F81 is a bulky aromatic side chain sitting in a loop of the target, a bacterial DUF5348 domain-containing protein. Around it lies a strongly acidic surface: E43, D44 and E64 in loops, D58 and E88 in strands. A binder here has to satisfy both greasy and negatively charged neighbours.

Target sequence: MQPLLQPLRIPAGWLVQYNNGLYEIDPNPELVPEADGWWIFKEDMLTLWHERHNRLLDVGWYPEGNLEEGHYGLVMYEGDFTGELLYEFKTRDRTVLVAEIERLLWEVSCT

The binder is a nanobody, numbered sequentially along the chain shown.

Starting binder sequence: QVKLEESGGGSVQTGGSLRLTCAASGRTSSIKIMGWFRQAPGKEREFVSGISLRRDLTGYADSVKGRFTISRDNAKNTVDLQMNSLKPEDTAIYYCAARGTSHLRFDPETVDYWGQGTQVTVSS

Structure prediction before any mutation:
């Protein structure tokens, strides 16, 4: 059974380049089945690209599969993941992560 | 551990083409990004190109964009760099590089594994 993807308010200008696992599930070891932790909380969750401003926003969990000590990593690059790192944010809280994702997406779209 | 072996270097005239290959062996399942750096005599090692092994994402230094193309074959654990329209400024030792995490900027300090390098020489 596949969990539901995290709903996001994505403003115009952003394209989903990769979405294979930012799920609507909190990183609670007592609530996440042990067999599922490694594939739900992985480094390659969500990647969005803004063509006009040439921004790449990337979300993953680090270290991959480590629910006890890991965290969401939210980064923004100029161009692509080999370009300049413009922003980095870490949190274990999915609600905080979603708010920060949406804040950044809107900020780029309004410039 | 991971070993990286480059091949395909050599000498060519301005405007020519070369194709570099990097083969990875060992614990390759830990690698998330592979790519190429280069070092000209008297200069620091600089980023050329990178590719994500899990996503369809590539990156290029401005100086090679449009002339170089990076590609991968995950079944063979290889990454190729097709270098077209070569210039004397492209003369350098080219190093294959690999990294075990996917979200950080790919620069020399974030590289986990280096190849031994292959010489590319572009004559006028």
């Amino acid at each position: 059974m596949q969990p539901l993807l995290q709903p996001l308010r994505i403003p115009a200008g952003w394209l989903v380049q990769y979405n294979n696992g930012l799920y609507e599930i909190d990183p609670n070891p007592e609530l996440v089945p042990e067999a599922d932790g490694w594939w739900i909380f992985k480094e390659d969750m969500l990647t969005l690209w803004h063509e006009r401003h040439n921004r790449l926003l990337d979300v993953g969990w680090y270290p991959e599969g480590n629910l006890e000590e890991g965290h969401y990593g939210l980064v923004m690059y100029e161009g692509d993941f080999t370009g300049e790192l413009l922003y980095e944010f870490k949190t274990r809280d999915r609600t905080v992560l979603v708010a920060e994702i949406e804040r950044l997406l809107w900020e780029v779209s309004c410039t | 551990q991971v070993k990286l072996e480059e091949s395909g270097g050599g000498s060519v005239q301005t405007g020519g083409s070369l194709r570099l290959t990097c083969a990875a062996s060992g614990r390759t399942s830990s690698i998330k990004i592979m790519g190429w750096f280069r070092q000209a005599p008297g200069k620091e090692r600089e980023f050329v190109s990178g590719i994500s092994l899990r996503r369809d994402l590539t990156g290029y230094a401005d100086s090679v964009k449009g002339r170089f193309t990076i590609s991968r074959d995950n079944a063979k654990n290889t990454v190729d760099l097709q270098m077209n329209s070569l210039k004397p400024e492209d003369t350098a030792i080219y190093y294959c590089a690999a990294r075990g995490t996917s979200h950080l900027r790919f620069d020399p300090e974030t590289v986990d594994y280096w190849g031994q390098g292959t010489q590319v020489t572009v004559s006028s």

In the starting model, binder I33 (CDR1) and L57 (CDR2) pack against F81. Binder K32 (CDR1) forms a salt bridge with E43, while R54 and R55 (CDR2) reach D44, E64 and D58. CDR3 adds S102, H103, L104 and R105. All structures and binding changes below are computer predictions, not laboratory measurements.

Each step is compared with the reference, the best design so far. Some variants get no trustworthy modelled placement, so their new contacts can't be described.

### Step 1: R54I + G59N

Q: What happens to binding in the R54I + G59N variant?

A: It likely goes down, by a large margin, so the reference stays. In CDR2, R54 packs on D44 and forms salt bridges with D44 and E64; G59 only grazes D80 and T82. The variant has no reliable pose. Isoleucine cannot offer a positive charge to those acids, which may contribute.

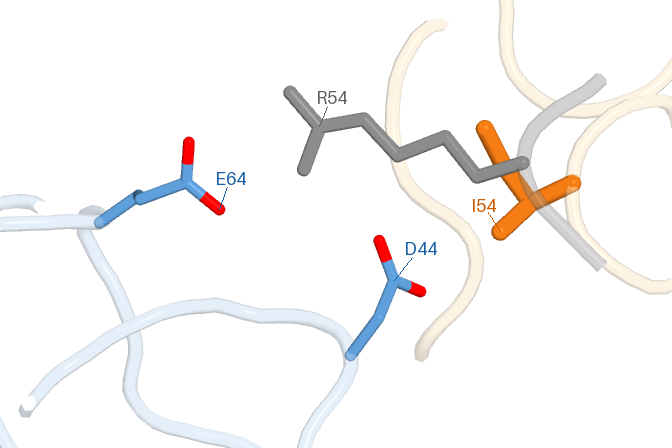
Mutation R54I near target D44 and E64, with the old side chain gray, the new one orange and target residues blue. The close-ups each come from a single predicted structure, whose polar contacts are dashed; some don't hold up in repeat predictions, and the text doesn't count them.

### Step 2: K32N + G50Q

Q: Is K32N + G50Q expected to be affinity-enhancing or affinity-reducing?

A: Expected to be strongly reducing; the reference is unchanged. K32 in CDR1 has a salt bridge with E43, and G50 in CDR2 lightly touches F81. Neither replacement can be placed confidently. Asparagine is neutral, so losing the charge attraction to E43 is one plausible factor.

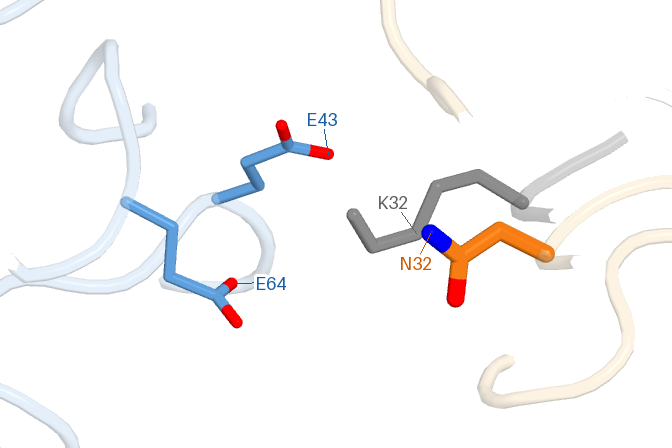
Mutation K32N beside target E43 and E64.

### Step 3: G59E + L104Y

Q: Does G59E + L104Y strengthen how the binder holds onto the target?

A: No, binding is predicted to get much weaker, and the reference stays. G59 sits lightly against D80 and T82, while L104 in CDR3 uses its backbone to hydrogen-bond Y77. The variant's own contacts are unresolved. G59E puts a negative charge near D80, a possible source of repulsion.

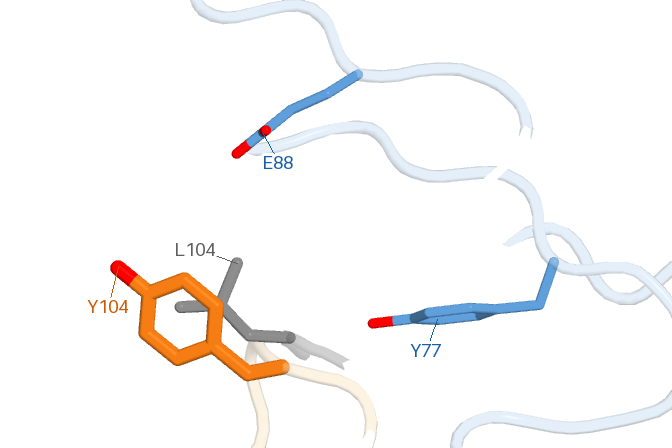
Mutation L104Y laid onto the earlier design's pose, near target Y77 and E88.

### Step 4: K32Y + I33A

Q: What happens to binding in the K32Y + I33A variant?

A: It likely goes down sharply, leaving the reference in place. These CDR1 neighbours do different jobs: K32 pairs with acidic E43, and I33 packs on F81. No dependable pose shows what replaces them. The pair removes a charge and shrinks a greasy side chain, and either could matter.

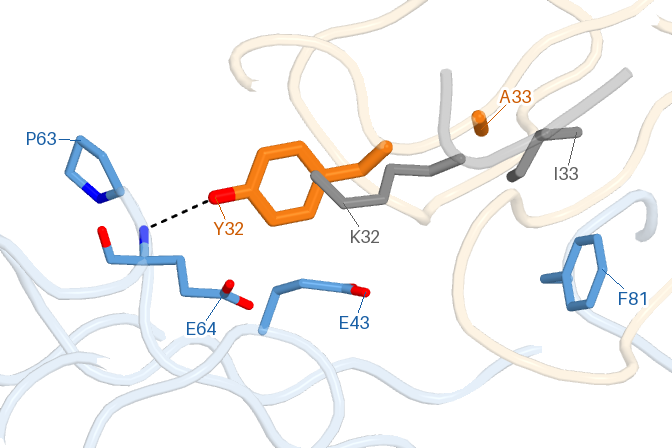
Mutations K32Y and I33A, with target E43, P63, E64 and F81.

### Step 5: S52T + H103Y

Q: Is S52T + H103Y expected to be affinity-enhancing or affinity-reducing?

A: Expected to be enhancing, so this variant becomes the new reference. In CDR2, S52 barely meets F81, whereas T52 packs on it. In CDR3, position 103 keeps its packing on Y62, and the new tyrosine adds a hydrogen bond to E88. K32 loses its salt bridge with E43. The extra methyl of threonine and the tyrosine's hydroxyl may both help, but their shares are unknown.

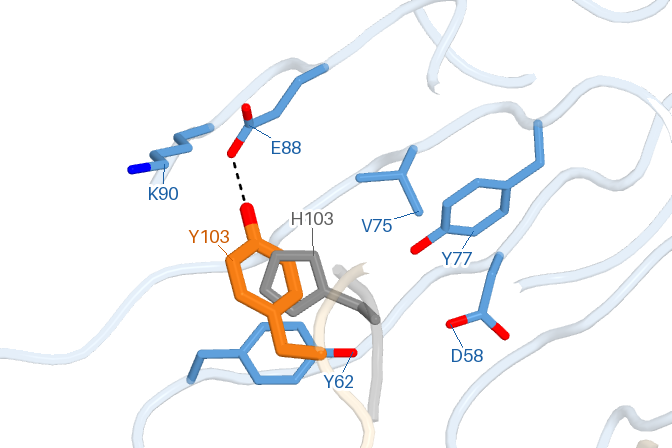
Mutation H103Y among target D58, Y62, V75, Y77, E88 and K90.

### Step 6: K32Y + T52S

Q: Does K32Y + T52S strengthen how the binder holds onto the target?

A: No, binding is predicted to become much weaker; the reference from step 5 stays. There, K32 has a salt bridge with E64 instead of E43, and T52 packs on F81. The variant has no credible pose. Tyrosine removes the positive charge beside the acids, while serine is smaller against F81, so the pair leaves the cause shared.

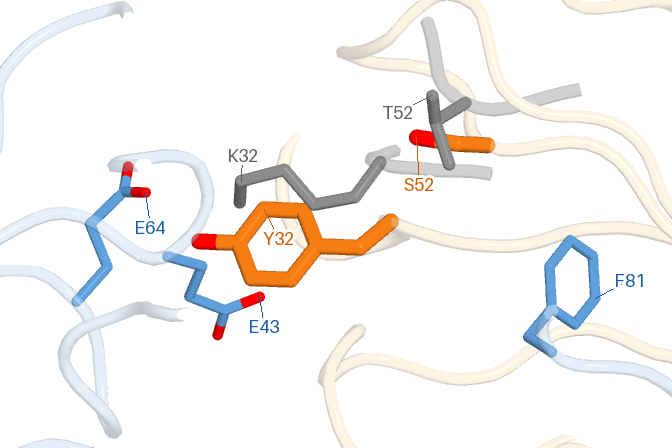
Mutations K32Y and T52S, with target E43, E64 and F81.

### Step 7: R54G + D107L

Q: What happens to binding in the R54G + D107L variant?

A: It likely goes down, and the reference stays. R54 gives up its salt bridges with D44 and E64, leaving G54 with only a faint touch on D44. D107, in CDR3, has no steady target contact before or after. Y103 gains packing on V75, and R105 packs on G83 and hydrogen-bonds its backbone. Those gains apparently don't make up for the lost charge pairing.

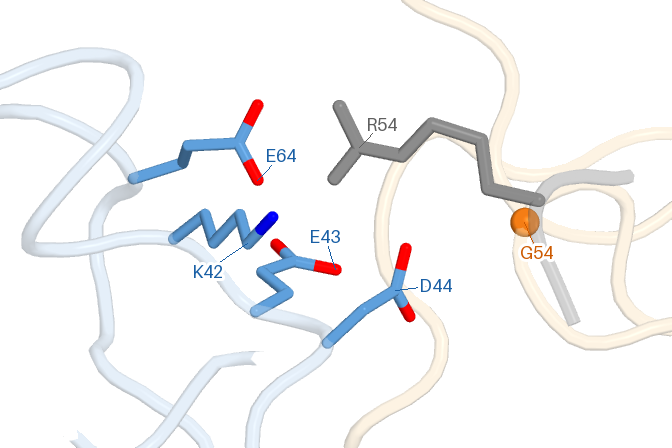
Mutation R54G near target K42, E43, D44 and E64.

### Step 8: G50N + F106I

Q: Is G50N + F106I expected to be affinity-enhancing or affinity-reducing?

A: Expected to be strongly reducing, with no change to the reference. G50 in CDR2 and F106 in CDR3 both make only light contact with F81. The model cannot settle the new side chains, and such slight starting contacts don't explain so large a drop.

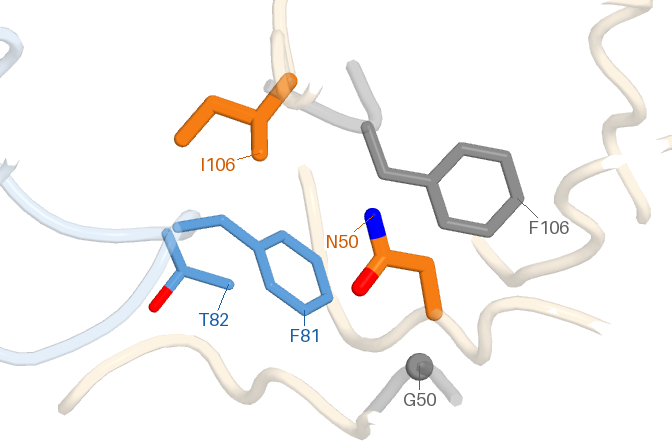
Mutations G50N and F106I near target F81 and T82.

### Step 9: R99Q + G100L

Q: Does R99Q + G100L strengthen how the binder holds onto the target?

A: Yes, it is predicted to strengthen binding, and this variant becomes the new reference. Neither CDR3 position does much directly: 99 has no steady target contact, and 100 barely meets E43, before and after. Elsewhere, Y103 gains packing on H71 and L104 on E88, while L57 loses F81 and L104 loses L85. The benefit may be indirect, but the contacts don't prove it.

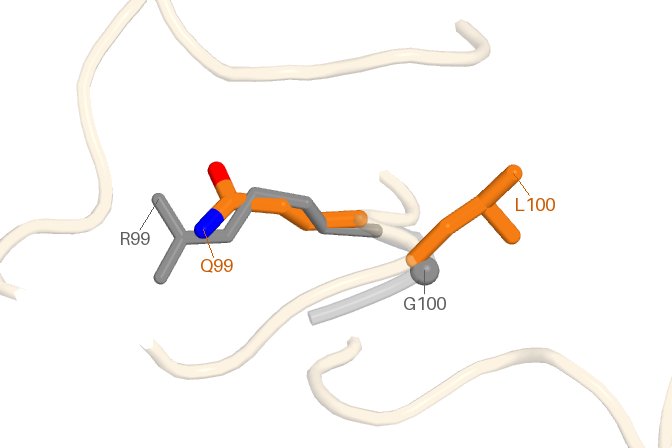
Mutations R99Q and G100L, with no target residue close enough to be drawn.

### Step 10: R55I + Y103N

Q: What happens to binding in the R55I + Y103N variant?

A: It likely falls a long way; the reference from step 9 stays. R55 is busy in CDR2, packing on Y18 and D44, bridging D44 and D58, and hydrogen-bonding T47. Y103 packs on Y62 and H71 and hydrogen-bonds E88. With no reliable pose, the new contacts are unknown, but the pair removes both a positive charge and an aromatic ring.

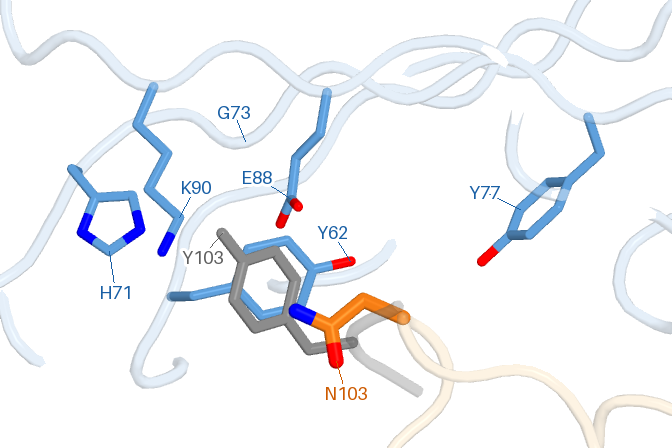
Mutation Y103N among target Y62, H71, G73, Y77, E88 and K90.

### Step 11: G50L + L104H

Q: Is G50L + L104H expected to be affinity-enhancing or affinity-reducing?

A: Expected to be reducing, so the reference is kept. L50 makes only light contact with F81 and T82. H104 loses the backbone hydrogen bond to Y77 and the packing on E88, and I33 comes off F81. In partial exchange, the backbone of Y103 bonds Y77, R105 packs on Y77, and F106 and F81 bond backbone to backbone. The rearrangement looks like a net loss, though neither mutation can be singled out.

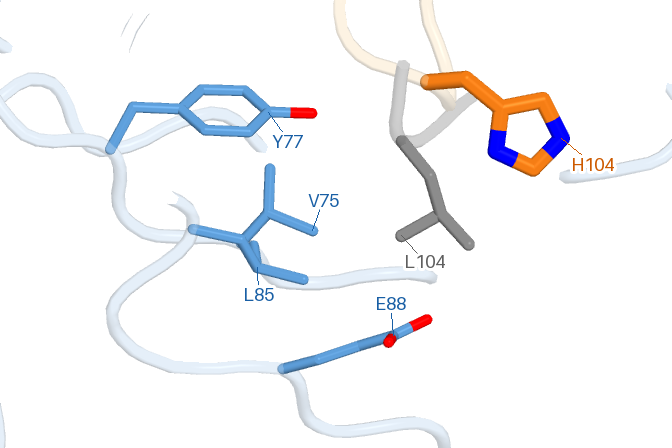
Mutation L104H near target V75, Y77, L85 and E88.

### Step 12: I51L + T101N

Q: Does I51L + T101N strengthen how the binder holds onto the target?

A: No, binding is predicted to weaken greatly, and the reference remains. I51 in CDR2 only brushes F81, while T101 in CDR3 hydrogen-bonds E43. The variant's placement is uncertain. Both swaps are chemically modest, and the contacts don't account for the size of the drop.

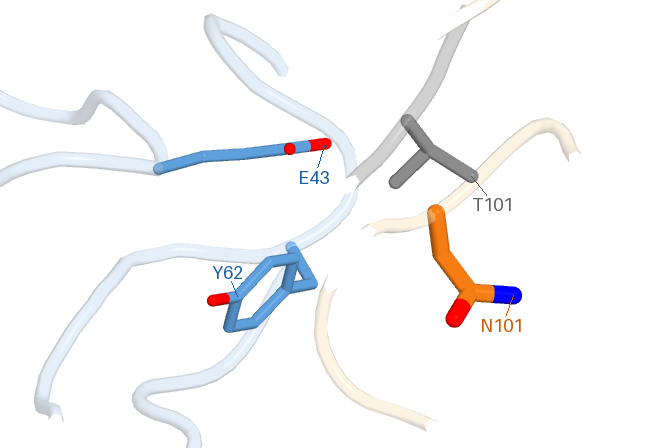
Mutation T101N near target E43 and Y62.

### Step 13: R54F + T58L

Q: What happens to binding in the R54F + T58L variant?

A: It likely drops heavily, so the reference holds. R54 packs on D44 and bridges D44 and E64; T58, also in CDR2, lightly touches D80 and F81. No firm pose emerges for the replacements. Phenylalanine brings bulk but no charge to an acidic pocket, a plausible mismatch.

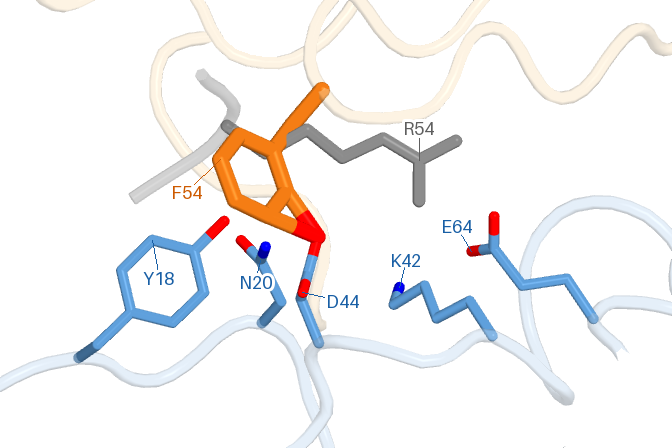
Mutation R54F among target Y18, N20, K42, D44 and E64.

### Step 14: G59D + Y103K

Q: Is G59D + Y103K expected to be affinity-enhancing or affinity-reducing?

A: Expected to be strongly reducing; the reference stays put. G59 lightly touches D80, F81 and T82, and Y103 packs on Y62 and H71 while hydrogen-bonding E88. The new contacts cannot be read. Lysine could suit E88 by charge but lacks an aromatic ring, and aspartate adds negative charge near D80.

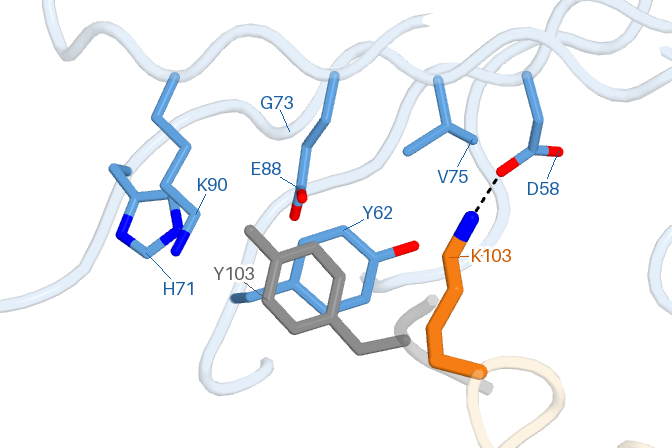
Mutation Y103K among target D58, Y62, H71, G73, V75, E88 and K90.

### Step 15: R55E + D56G

Q: Does R55E + D56G strengthen how the binder holds onto the target?

A: No, binding is predicted to be far weaker, leaving the reference alone. R55 bridges D44 and D58, packs on Y18 and D44, and hydrogen-bonds T47; neighbouring D56 has no steady target contact. The variant lacks a dependable pose. Glutamate reverses the charge facing two acids, so repulsion is a likely contributor.

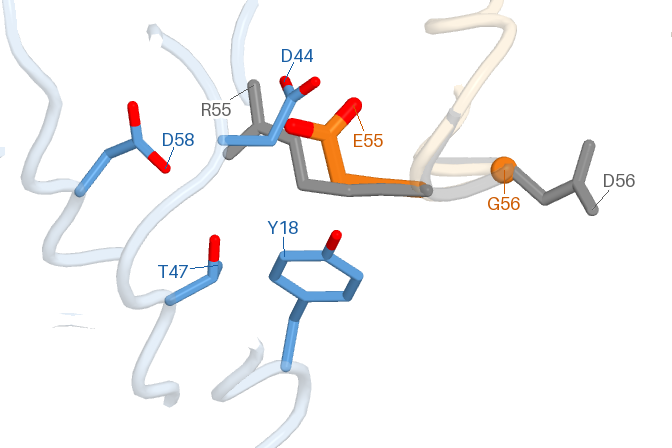
Mutations R55E and D56G laid onto the earlier design's pose, near target Y18, D44, T47 and D58.

### Step 16: K32R + L104Q

Q: What happens to binding in the K32R + L104Q variant?

A: It likely goes down by a wide margin, and the reference is unchanged. K32 packs on E43 and bridges E64; L104 packs on E88 and hydrogen-bonds Y77 through its backbone. Their replacements have no settled pose. Arginine keeps the positive charge, so charge loss at 32 cannot be the explanation here. The greasy-to-polar swap at 104 may matter.

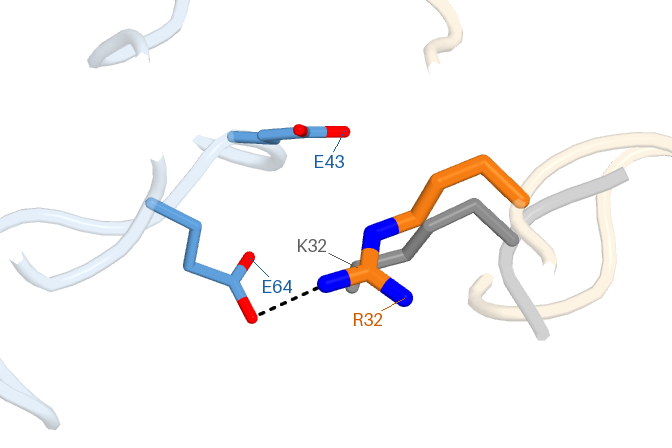
Mutation K32R beside target E43 and E64.

### Step 17: I33L + G59V

Q: Is I33L + G59V expected to be affinity-enhancing or affinity-reducing?

A: Expected to be strongly reducing, so the reference survives. Yet the modelled contacts look respectable: L33 still packs on F81, V59 now packs on D80 and F81, and F106 gains packing on F81. Y103 loses H71. That single loss hardly explains so large a drop, and the cause stays open.

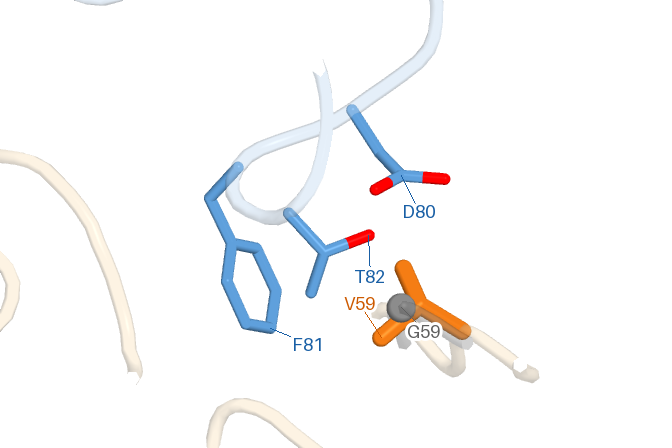
Mutation G59V near target D80, F81 and T82.

### Step 18: R55I + S102F

Q: Does R55I + S102F strengthen how the binder holds onto the target?

A: No, binding is predicted to get much weaker, and the reference stays. R55 supplies the contacts to Y18, D44, T47 and D58, while S102 in CDR3 hydrogen-bonds E43 through both backbone and side chain. No trustworthy pose shows the aftermath. Isoleucine lacks arginine's charge, and phenylalanine lacks serine's hydroxyl; either may contribute.

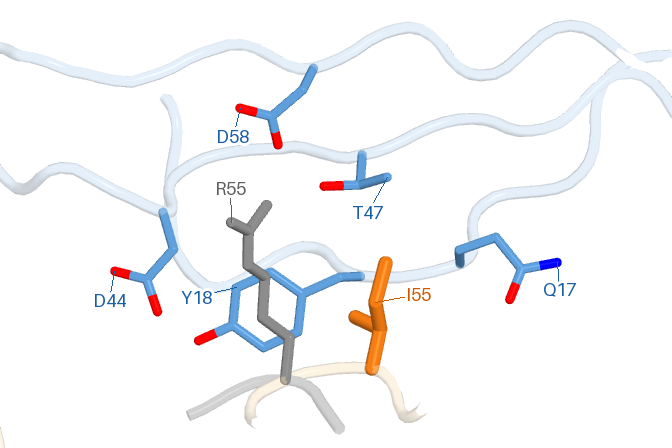
Mutation R55I among target Q17, Y18, D44, T47 and D58.

### Step 19: R54D + S102A

Q: What happens to binding in the R54D + S102A variant?

A: It likely goes down steeply, so the reference is kept. R54 bridges D44 and E64, and S102 hydrogen-bonds E43. The new arrangement is unresolved. Aspartate places negative charge near two acids, and alanine has no hydroxyl to hydrogen-bond, so both changes are plausible contributors.

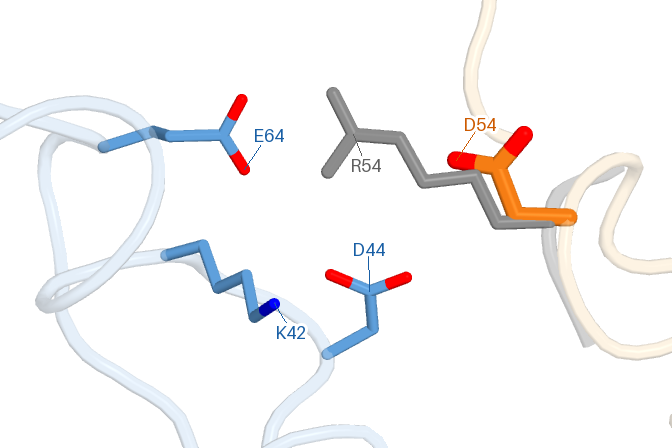
Mutation R54D near target K42, D44 and E64.

### The overall best

The best design is the step 9 variant, carrying S52T, H103Y, R99Q and G100L. It is predicted to bind far better than the start, with moderate confidence in its modelled interface.

Final binder sequence: QVKLEESGGGSVQTGGSLRLTCAASGRTSSIKIMGWFRQAPGKEREFVSGITLRRDLTGYADSVKGRFTISRDNAKNTVDLQMNSLKPEDTAIYYCAAQLTSYLRFDPETVDYWGQGTQVTVSS

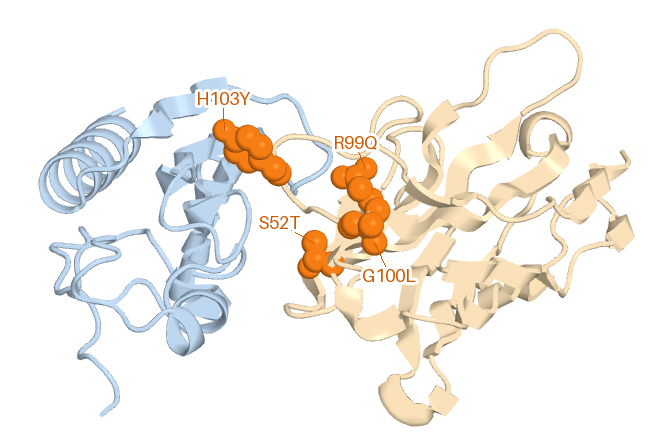
The whole final complex, with the target pale blue, the binder pale orange and the side chains that differ from the start shown as orange spheres.

### What this target wants from a binder

The predictions favor positive charge facing the acids. Binder R54 serves D44 and E64, and R55 serves D44 and D58; every neutral or negative replacement tried there scores as weaker, though always alongside a second mutation. K32 near E43 and E64 also looks worth keeping, but even arginine fares badly in its one pairing, so charge alone may not be enough.

Around F81, the favored side chains are compact and greasy: I33, helped by the methyl of T52. At 103, the predictions favor an aromatic residue that can also hydrogen-bond, as tyrosine does with Y62, H71 and E88. L104 suits its place by Y77 and E88 better than the polar or aromatic swaps tried, and T101 and S102 are best left as small hydroxyl residues facing E43.

The predictions advise against acids near D44, D58, E64 or D80, and against replacing G50 or G59, although paired mutations blur the blame. Finally, R99Q + G100L is a reminder that positions with little direct contact can still accompany a predicted gain.